# Antibody mutations at a helical site on a DUF721 protein

This site on a DUF721 domain-containing protein from Bacteroidia poses a mixed chemical problem. Its mostly helical surface sets leucine, isoleucine and methionine side chains among serines and lysines, so a binder must cover nonpolar patches while accommodating hydroxyls and positive charges.

Target sequence: MRKRNTESIGEVLRQFFEENQFFKRKFAESRAVTGWSKLLGSMISSYTTNIYLRNGVLYVSLSSSVLRSELMMAKDKLIAKLNEHAGMPVVNDIVFR

Starting antibody Fv: VH: QVQLQQSGPELVRPGASVKMSCKASGYSDDQYGSHWVKQRPGQALEWIGMIIMEIGMVTLNQKFRGKATLNVDKSSNTAYMQLSSLTSEDSAVYYCAREGDDNEYWGQGTTLTVSS VL: DIQMTQSPASLSASVGETVTITCRASENIGSSLTWYQQKQGKSPQLLVYNANNLVEGVPSRFSGSGSGTQFSLKINSLQPEDFGGYFCQHIFDPPFTFGGGTKLEVK

Folding the sequences together gives this model.
């Protein structure tokens, strides 16, 4: 449905491009979160009690203190792999709880 | 269907090192943790450690620090374990196991005999 | 490290009997306990995960129960193929230690 016919062609193209980038980012963010289990498997996922992405930070709660510590030391590699899986850089940091 | 093929039996002298392999076959991209387990004759299983195939993260039982080294080659879907400074206490069957989405796969075992 | 104490170490029973094997964890592991069967000369086979979930294809005469520190594997109406070794393992926090095992032998 068109708004009023006062919109320029430039405005319509800009709105389309901005909406497309928004959806691309939302899909990439979703893939980054699902990438946790895809990269680490069902066993590590079974220790993950909560996981979400907010403002470029992935928050992960783990019930195993040893695995939390090991994963924390692997943070940089995890970020790289999660962004590779996501298809764009949506994870800037991981916070382990 | 995933199958794990382990390398063949090894007979080695004390003080040597040995490298065992565990190759997964079958079409699947959802294999994740590779575990190694030791079993001496008539004894319980001992968990040696695991390595996450995709990121190379190793979690090792402290009992095996300095003894066991875990590695992976993702391109060949193969996990490796090296045992160093071998003694008769290292004589055992060594199993690899691979964690999947809904399953757990075990290799046939590799027999290591350390003999003077 | 979490210690797993499995009992009995050996058990003699007849076909058709019901047997129970127990594992005790040295600390609370929730439900993070697996049971394996190991036939002589073979690799272990997973029977039960998460304390009470039977692996697909495992006969329903097998059942796992327990949580926290006390766990049991029950085998109703033993069949000839049920004789062999049984092990528990916790997967709560590394190292993932095994129980000492139970040899189930025909009487």

Structures and binding outcomes are all computed, and none is measured. Antibody residues are marked VH or VL and numbered sequentially along each chain; unmarked residues belong to the target. Each mutant is made from, and compared with, the incumbent, the best design so far.

## VH I52V, VL N52D and VL D93N

VH I52 packs against L40 and I44, VL N52 has no steady contact, and VL D93 hydrogen-bonds to S64, S65 and the V66 backbone. The mutations are predicted to be tolerated, and the incumbent stays. VH V52 retains L40 and VL N93 bonds to S64, suggesting that the lost contacts are dispensable here.

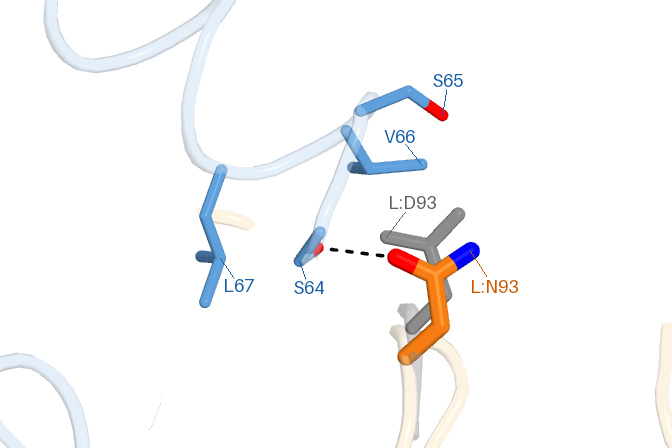
VL D93N near S64, S65, V66 and L67, with the old side chain gray, the new one orange and the target blue. The close-ups each come from a single predicted structure, whose polar contacts are dashed; some don't hold up in repeat predictions, and the text doesn't count them.

## VH Y32D, VH E54L and VH I55E

VH Y32 rests on L40 and G41, VH E54 forms a salt bridge with K81, and VH I55 lies against L40, K77 and L78. Predicted binding is far weaker, with no reliable pose. Placing carboxylates against leucines while removing a salt bridge is plausibly costly.

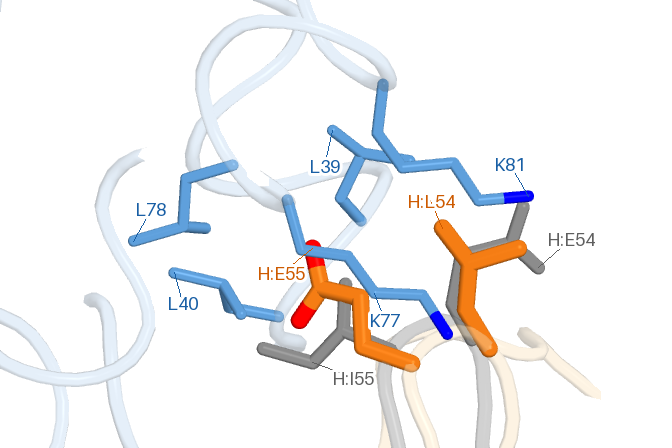
VH I55E and VH E54L overlaid on the incumbent's pose, near L39, L40, K77, L78 and K81.

## VH D29Y, VH I55D and VL I91W

VH D29 grazes K38, VH I55 covers L40, K77 and L78, and the VL I91 backbone bonds to Y47. The set is predicted to be severely damaging. No dependable complex emerges, perhaps because of charge beside the leucines or the added aromatic bulk.

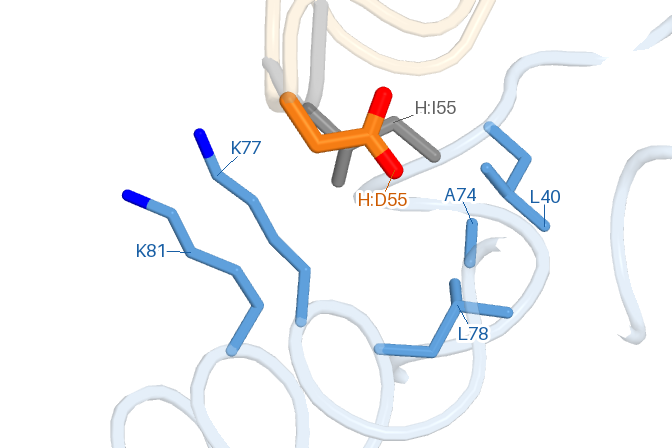
VH I55D overlaid on the incumbent's pose, near L40, A74, K77, L78 and K81.

## VH Y32R, VH I55G and VH E99D

VH Y32 and VH I55 both touch L40, while VH E99 hydrogen-bonds to S42 and the backbone of S42 and M43. This mutant is far less likely to bind, by the model, and its placement is uncertain. Glycine removes a nonpolar side chain, and the shorter aspartate may not reach the same donors.

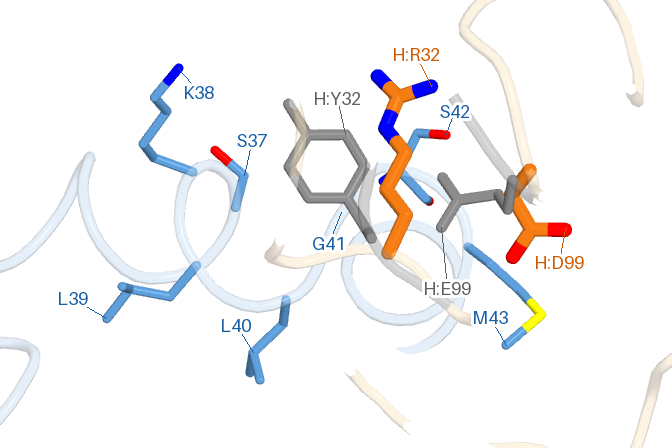
VH E99D and VH Y32R overlaid on the incumbent's pose, beside target residues S37 through M43.

## VH D101S

VH D101 only brushes S42. Predicted binding is essentially unchanged, and the incumbent stands. Serine makes the same marginal contact, so the charge appears unnecessary.

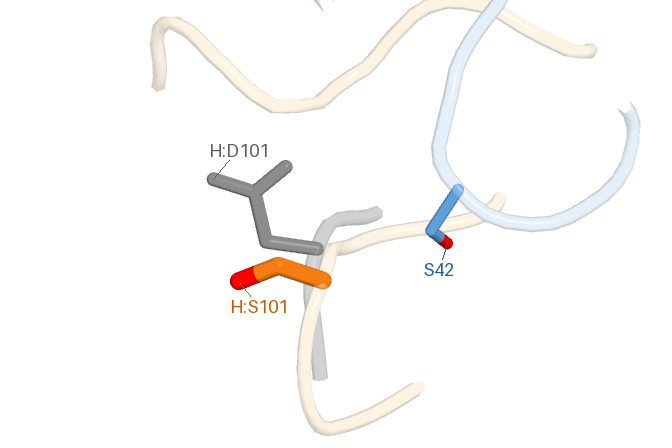
VH D101S beside S42.

## VH V58P

VH V58 lightly touches E70. Proline is predicted to be tolerated but is not adopted. It keeps that contact, and losing the bond from VL D93 to the V66 backbone has no evident cost.

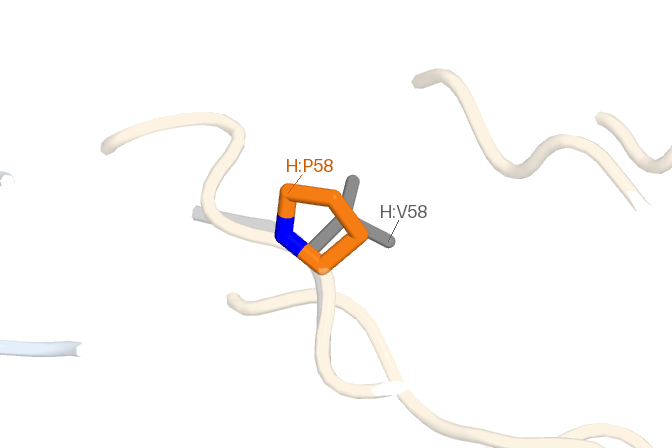
VH V58P, with no target residue near enough to draw.

## VH I52V, VH G56E and VL D93N

VH I52 contacts L40 and I44, VH G56 has no stable partner, and VL D93 bonds around S64 to V66. The mutant is predicted to bind more tightly and becomes the incumbent. VH V52 keeps L40, VH E56 grazes K77, and VL N93 bonds to S64 and the backbone of S65 and V66. Attraction to the lysine may help, but the earlier mutant sharing the other two mutations also carries VL N52D, so the glutamate's effect is not isolated.

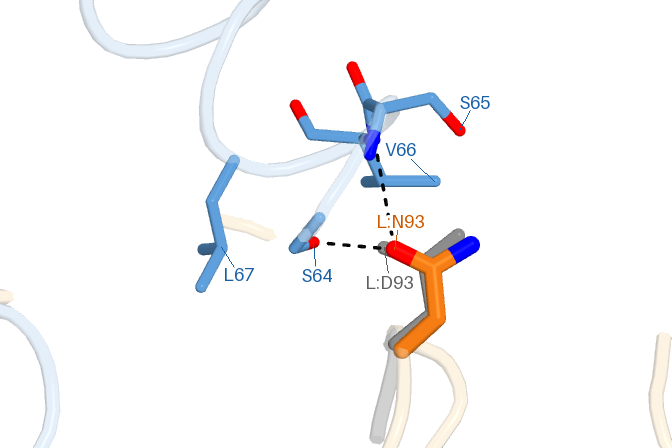
VL D93N beside S64, S65, V66 and L67.

## VH G33T

VH G33 makes no lasting contact. Threonine is predicted to be advantageous and is carried forward. It packs on M43, probably filling space that glycine leaves empty. Elsewhere, VH E54 gains packing on K81 and VL N93 loses its S65 backbone bond.

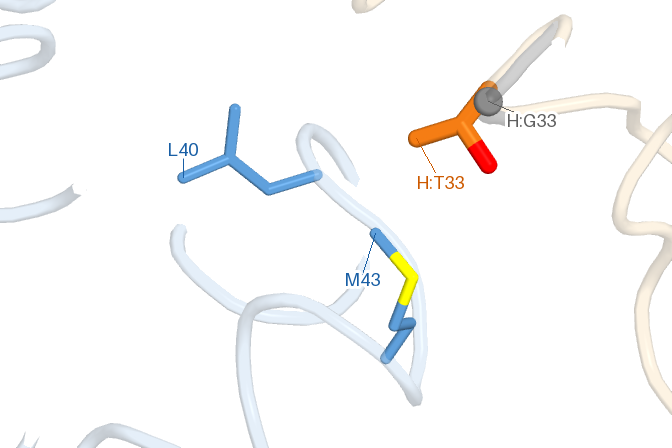
VH G33T beside L40 and M43.

## VH M50I, VH I55Y and VH V58I

VH M50 packs on M43, VH I55 meets L40, K77 and L78, and VH V58 skims E70. These mutations are predicted to weaken binding greatly, leaving no trustworthy pose. All three new side chains are largely hydrophobic, which suggests that shape matters as well as polarity.

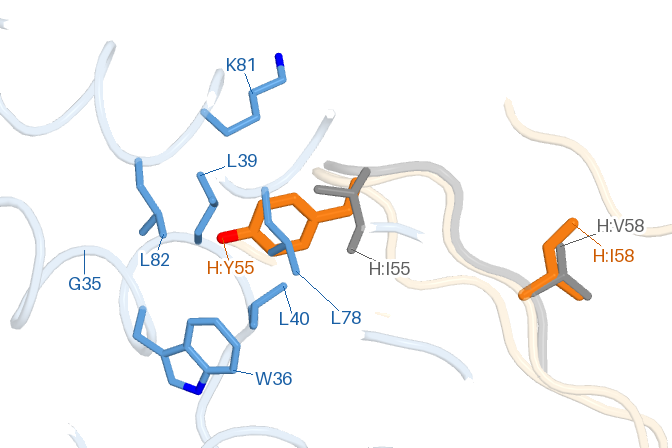
VH I55Y and VH V58I overlaid on the incumbent's pose, near G35, W36, L39, L40, L78, K81 and L82.

## VH Y32K, VL F92Y and VL N93H

VH Y32 covers L40 and G41, VL F92 grazes Y47 and S64, and VL N93 bonds to S64 and packs on V66. Predicted binding is much weaker. VH K32 gains a bond to the K38 backbone, but VL H93 hardly reaches S64 and VH E99 loses its bonds to S42. These polar losses may outweigh the gain.

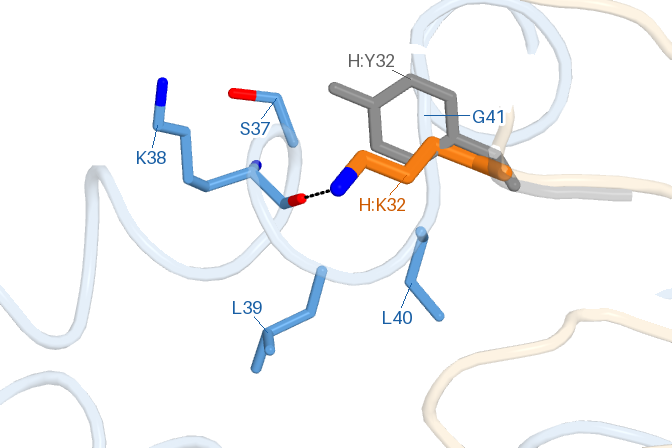
VH Y32K beside S37, K38, L39, L40 and G41.

## VH E99W, VL I91Y and VL F96L

VH E99 bonds to S42 and M43, VL I91 bonds through its backbone to Y47, and VL F96 packs on Y47. The model makes this mutant much less likely to bind. VH W99 packs on M43 without those bonds, VL Y91 keeps its backbone bond, and VL L96 only skims M43 and Y47. Lost aromatic packing or tryptophan's bulk could be responsible.

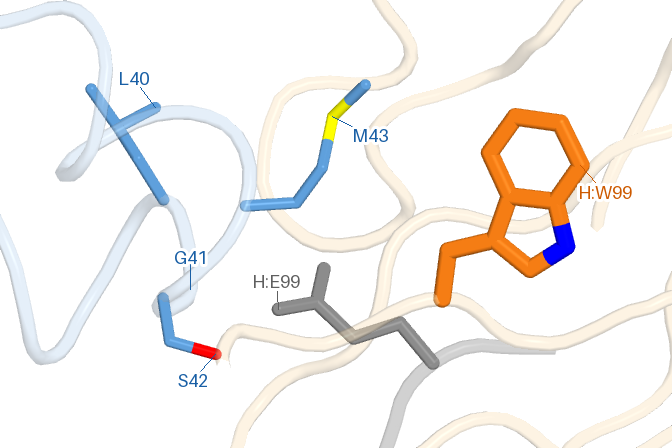
VH E99W beside L40, G41, S42 and M43.

## VH Y32P, VH E56D and VL N93D

VH Y32 lies on L40 and G41, VH E56 brushes K77, and VL N93 engages S64 and V66. The combination is predicted to be highly damaging. Yet VH P32 and VL D93 keep these contacts, and VH D56 forms a salt bridge with K77. VH T33 leaves M43 and VH V52 leaves I44, possibly because proline reshapes the first VH loop.

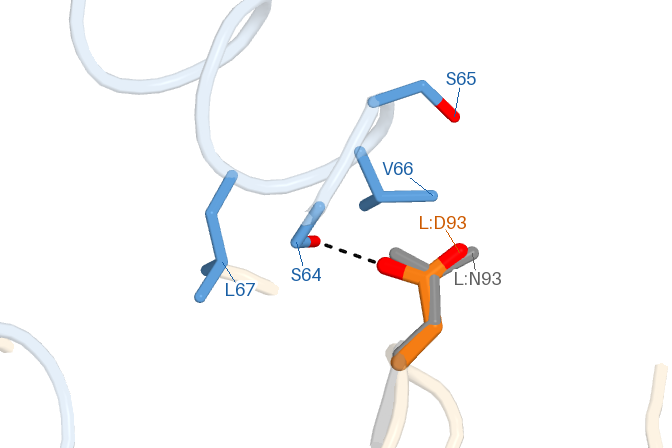
VL N93D beside S64, S65, V66 and L67.

## VH D101N

VH D101 sits at the edge of S42. Asparagine is predicted to be neutral, so aspartate stays. The amide grazes G41 and S42, and new hydrogen bonds elsewhere bring no clear benefit. Charge again seems unimportant here.

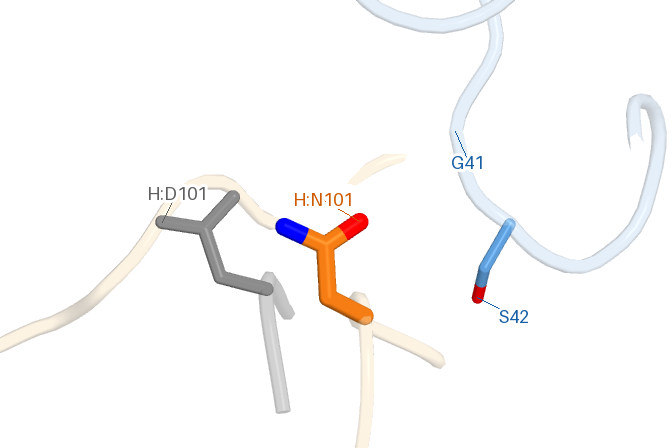
VH D101N beside G41 and S42.

## VH E99L, VL G30D and VL I91F

VH E99 bonds to S42 and M43, VL G30 has no steady contact, and the VL I91 backbone bonds to Y47. The mutations are predicted to strengthen binding, and all three enter the incumbent. VH L99 and VL F91 both pack on M43, while VL D30 stays clear of the target. VH D30 takes over hydrogen bonding to S42, and VH Y32 leaves L40 and G41. The likely gain is nonpolar enclosure of M43 with S42 still satisfied, though no single mutation can be credited.

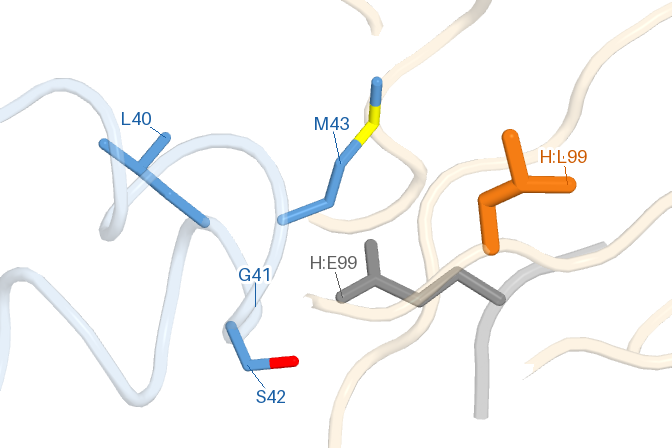
VH E99L beside L40, G41, S42 and M43.

## VL F96V

VL F96 packs against M43 and Y47. With valine alone substituted, the antibody is predicted to bind far more weakly and has no credible pose. The small side chain probably cannot span both residues, consistent with the marginal contacts of leucine here.

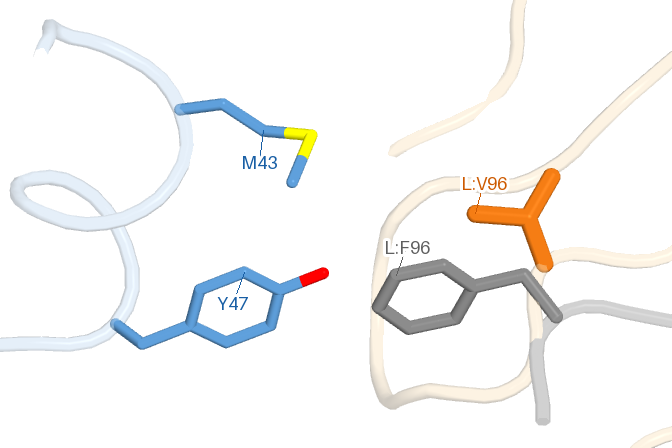
VL F96V overlaid near M43 and Y47.

## VH D30N, VH E54V and VL N93W

VH D30 bonds to S42, VH E54 pairs with K81, and VL N93 bonds along S64 to V66. Predicted binding is far weaker, and the pose is unresolved. Valine cannot form the salt bridge and tryptophan may crowd the serines, but the separate costs are unknown.

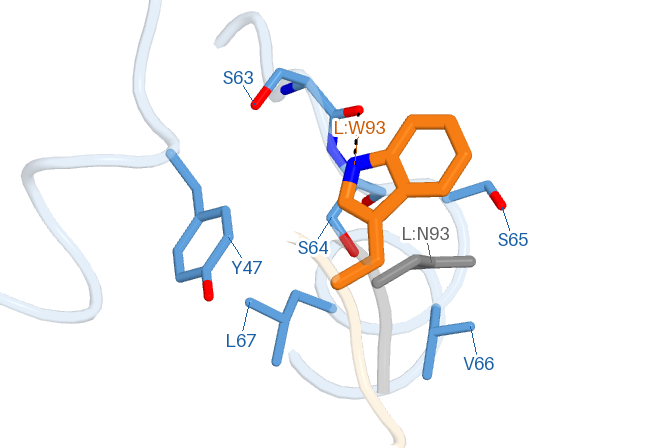
VL N93W near Y47 and target residues S63 through L67.

## VH D30P, VH Q31L and VH N103G

VH D30 bonds to the side chain and backbone of S42, VH Q31 skims K38 through S42, and VH N103 has no stable contact. The mutant is predicted to bind more weakly. None of the new residues holds a contact, and VL F91 leaves M43, although VH Y32 returns to L40 and G41. Losing the S42 bonds is a plausible cause.

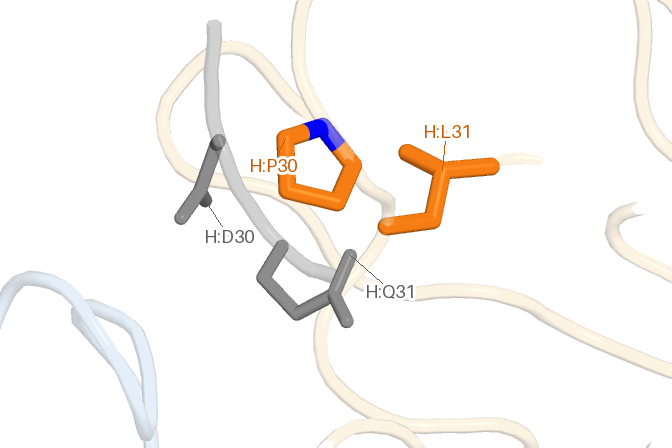
VH Q31L and VH D30P, with the earlier binder overlaid on the new pose and no target residue near enough to draw.

## What the target wants from a binder

The best design combines VH G33T, VH I52V, VH G56E, VH E99L, VL G30D, VL I91F and VL D93N. Its modelled interface is confident, and its predicted binding is far stronger than at the start.

Final sequence: VH: QVQLQQSGPELVRPGASVKMSCKASGYSDDQYTSHWVKQRPGQALEWIGMIVMEIEMVTLNQKFRGKATLNVDKSSNTAYMQLSSLTSEDSAVYYCARLGDDNEYWGQGTTLTVSS VL: DIQMTQSPASLSASVGETVTITCRASENIDSSLTWYQQKQGKSPQLLVYNANNLVEGVPSRFSGSGSGTQFSLKINSLQPEDFGGYFCQHFFNPPFTFGGGTKLEVK

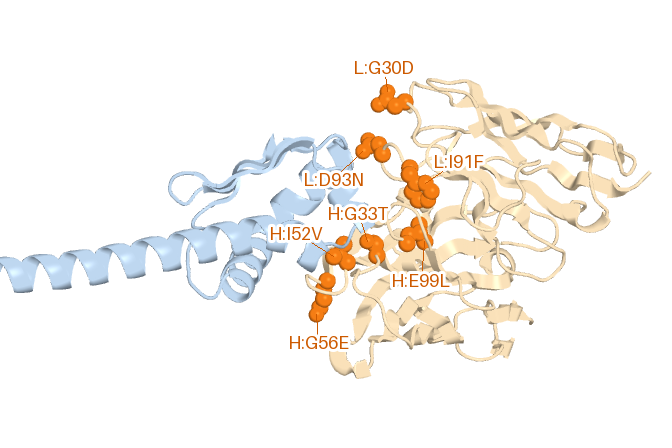
The final complex, with the target pale blue, the binder pale orange and the mutated side chains as orange spheres.

The predictions favor enclosing M43 with VH T33, VH H35, VH L99, VL F91 and VL F96. Single mutations support threonine over glycine at VH 33, and phenylalanine over valine at VL 96, where the ring also meets Y47. Aliphatic side chains cover the other nonpolar patches: VH M50 and VH V52 at I44, VH I55 at L40 and L78, VH M57 at L71, and VL P94 at V66 and L67.

Around this core, the model favors compact hydrogen-bonding groups, with VH D30 at S42 and VL N93 at S64 and S65, and an acid at VH 54 facing K81. VH 58 and VH 101 accept the single substitutions tried.

The predictions argue against shrinking VL F96. They also disfavor acidic, glycine or aromatic replacements for VH I55, rings at VL 93, and charge or proline at VH 32, although those are tested only in combinations. An added salt bridge does not ensure stronger predicted binding when packing is lost elsewhere.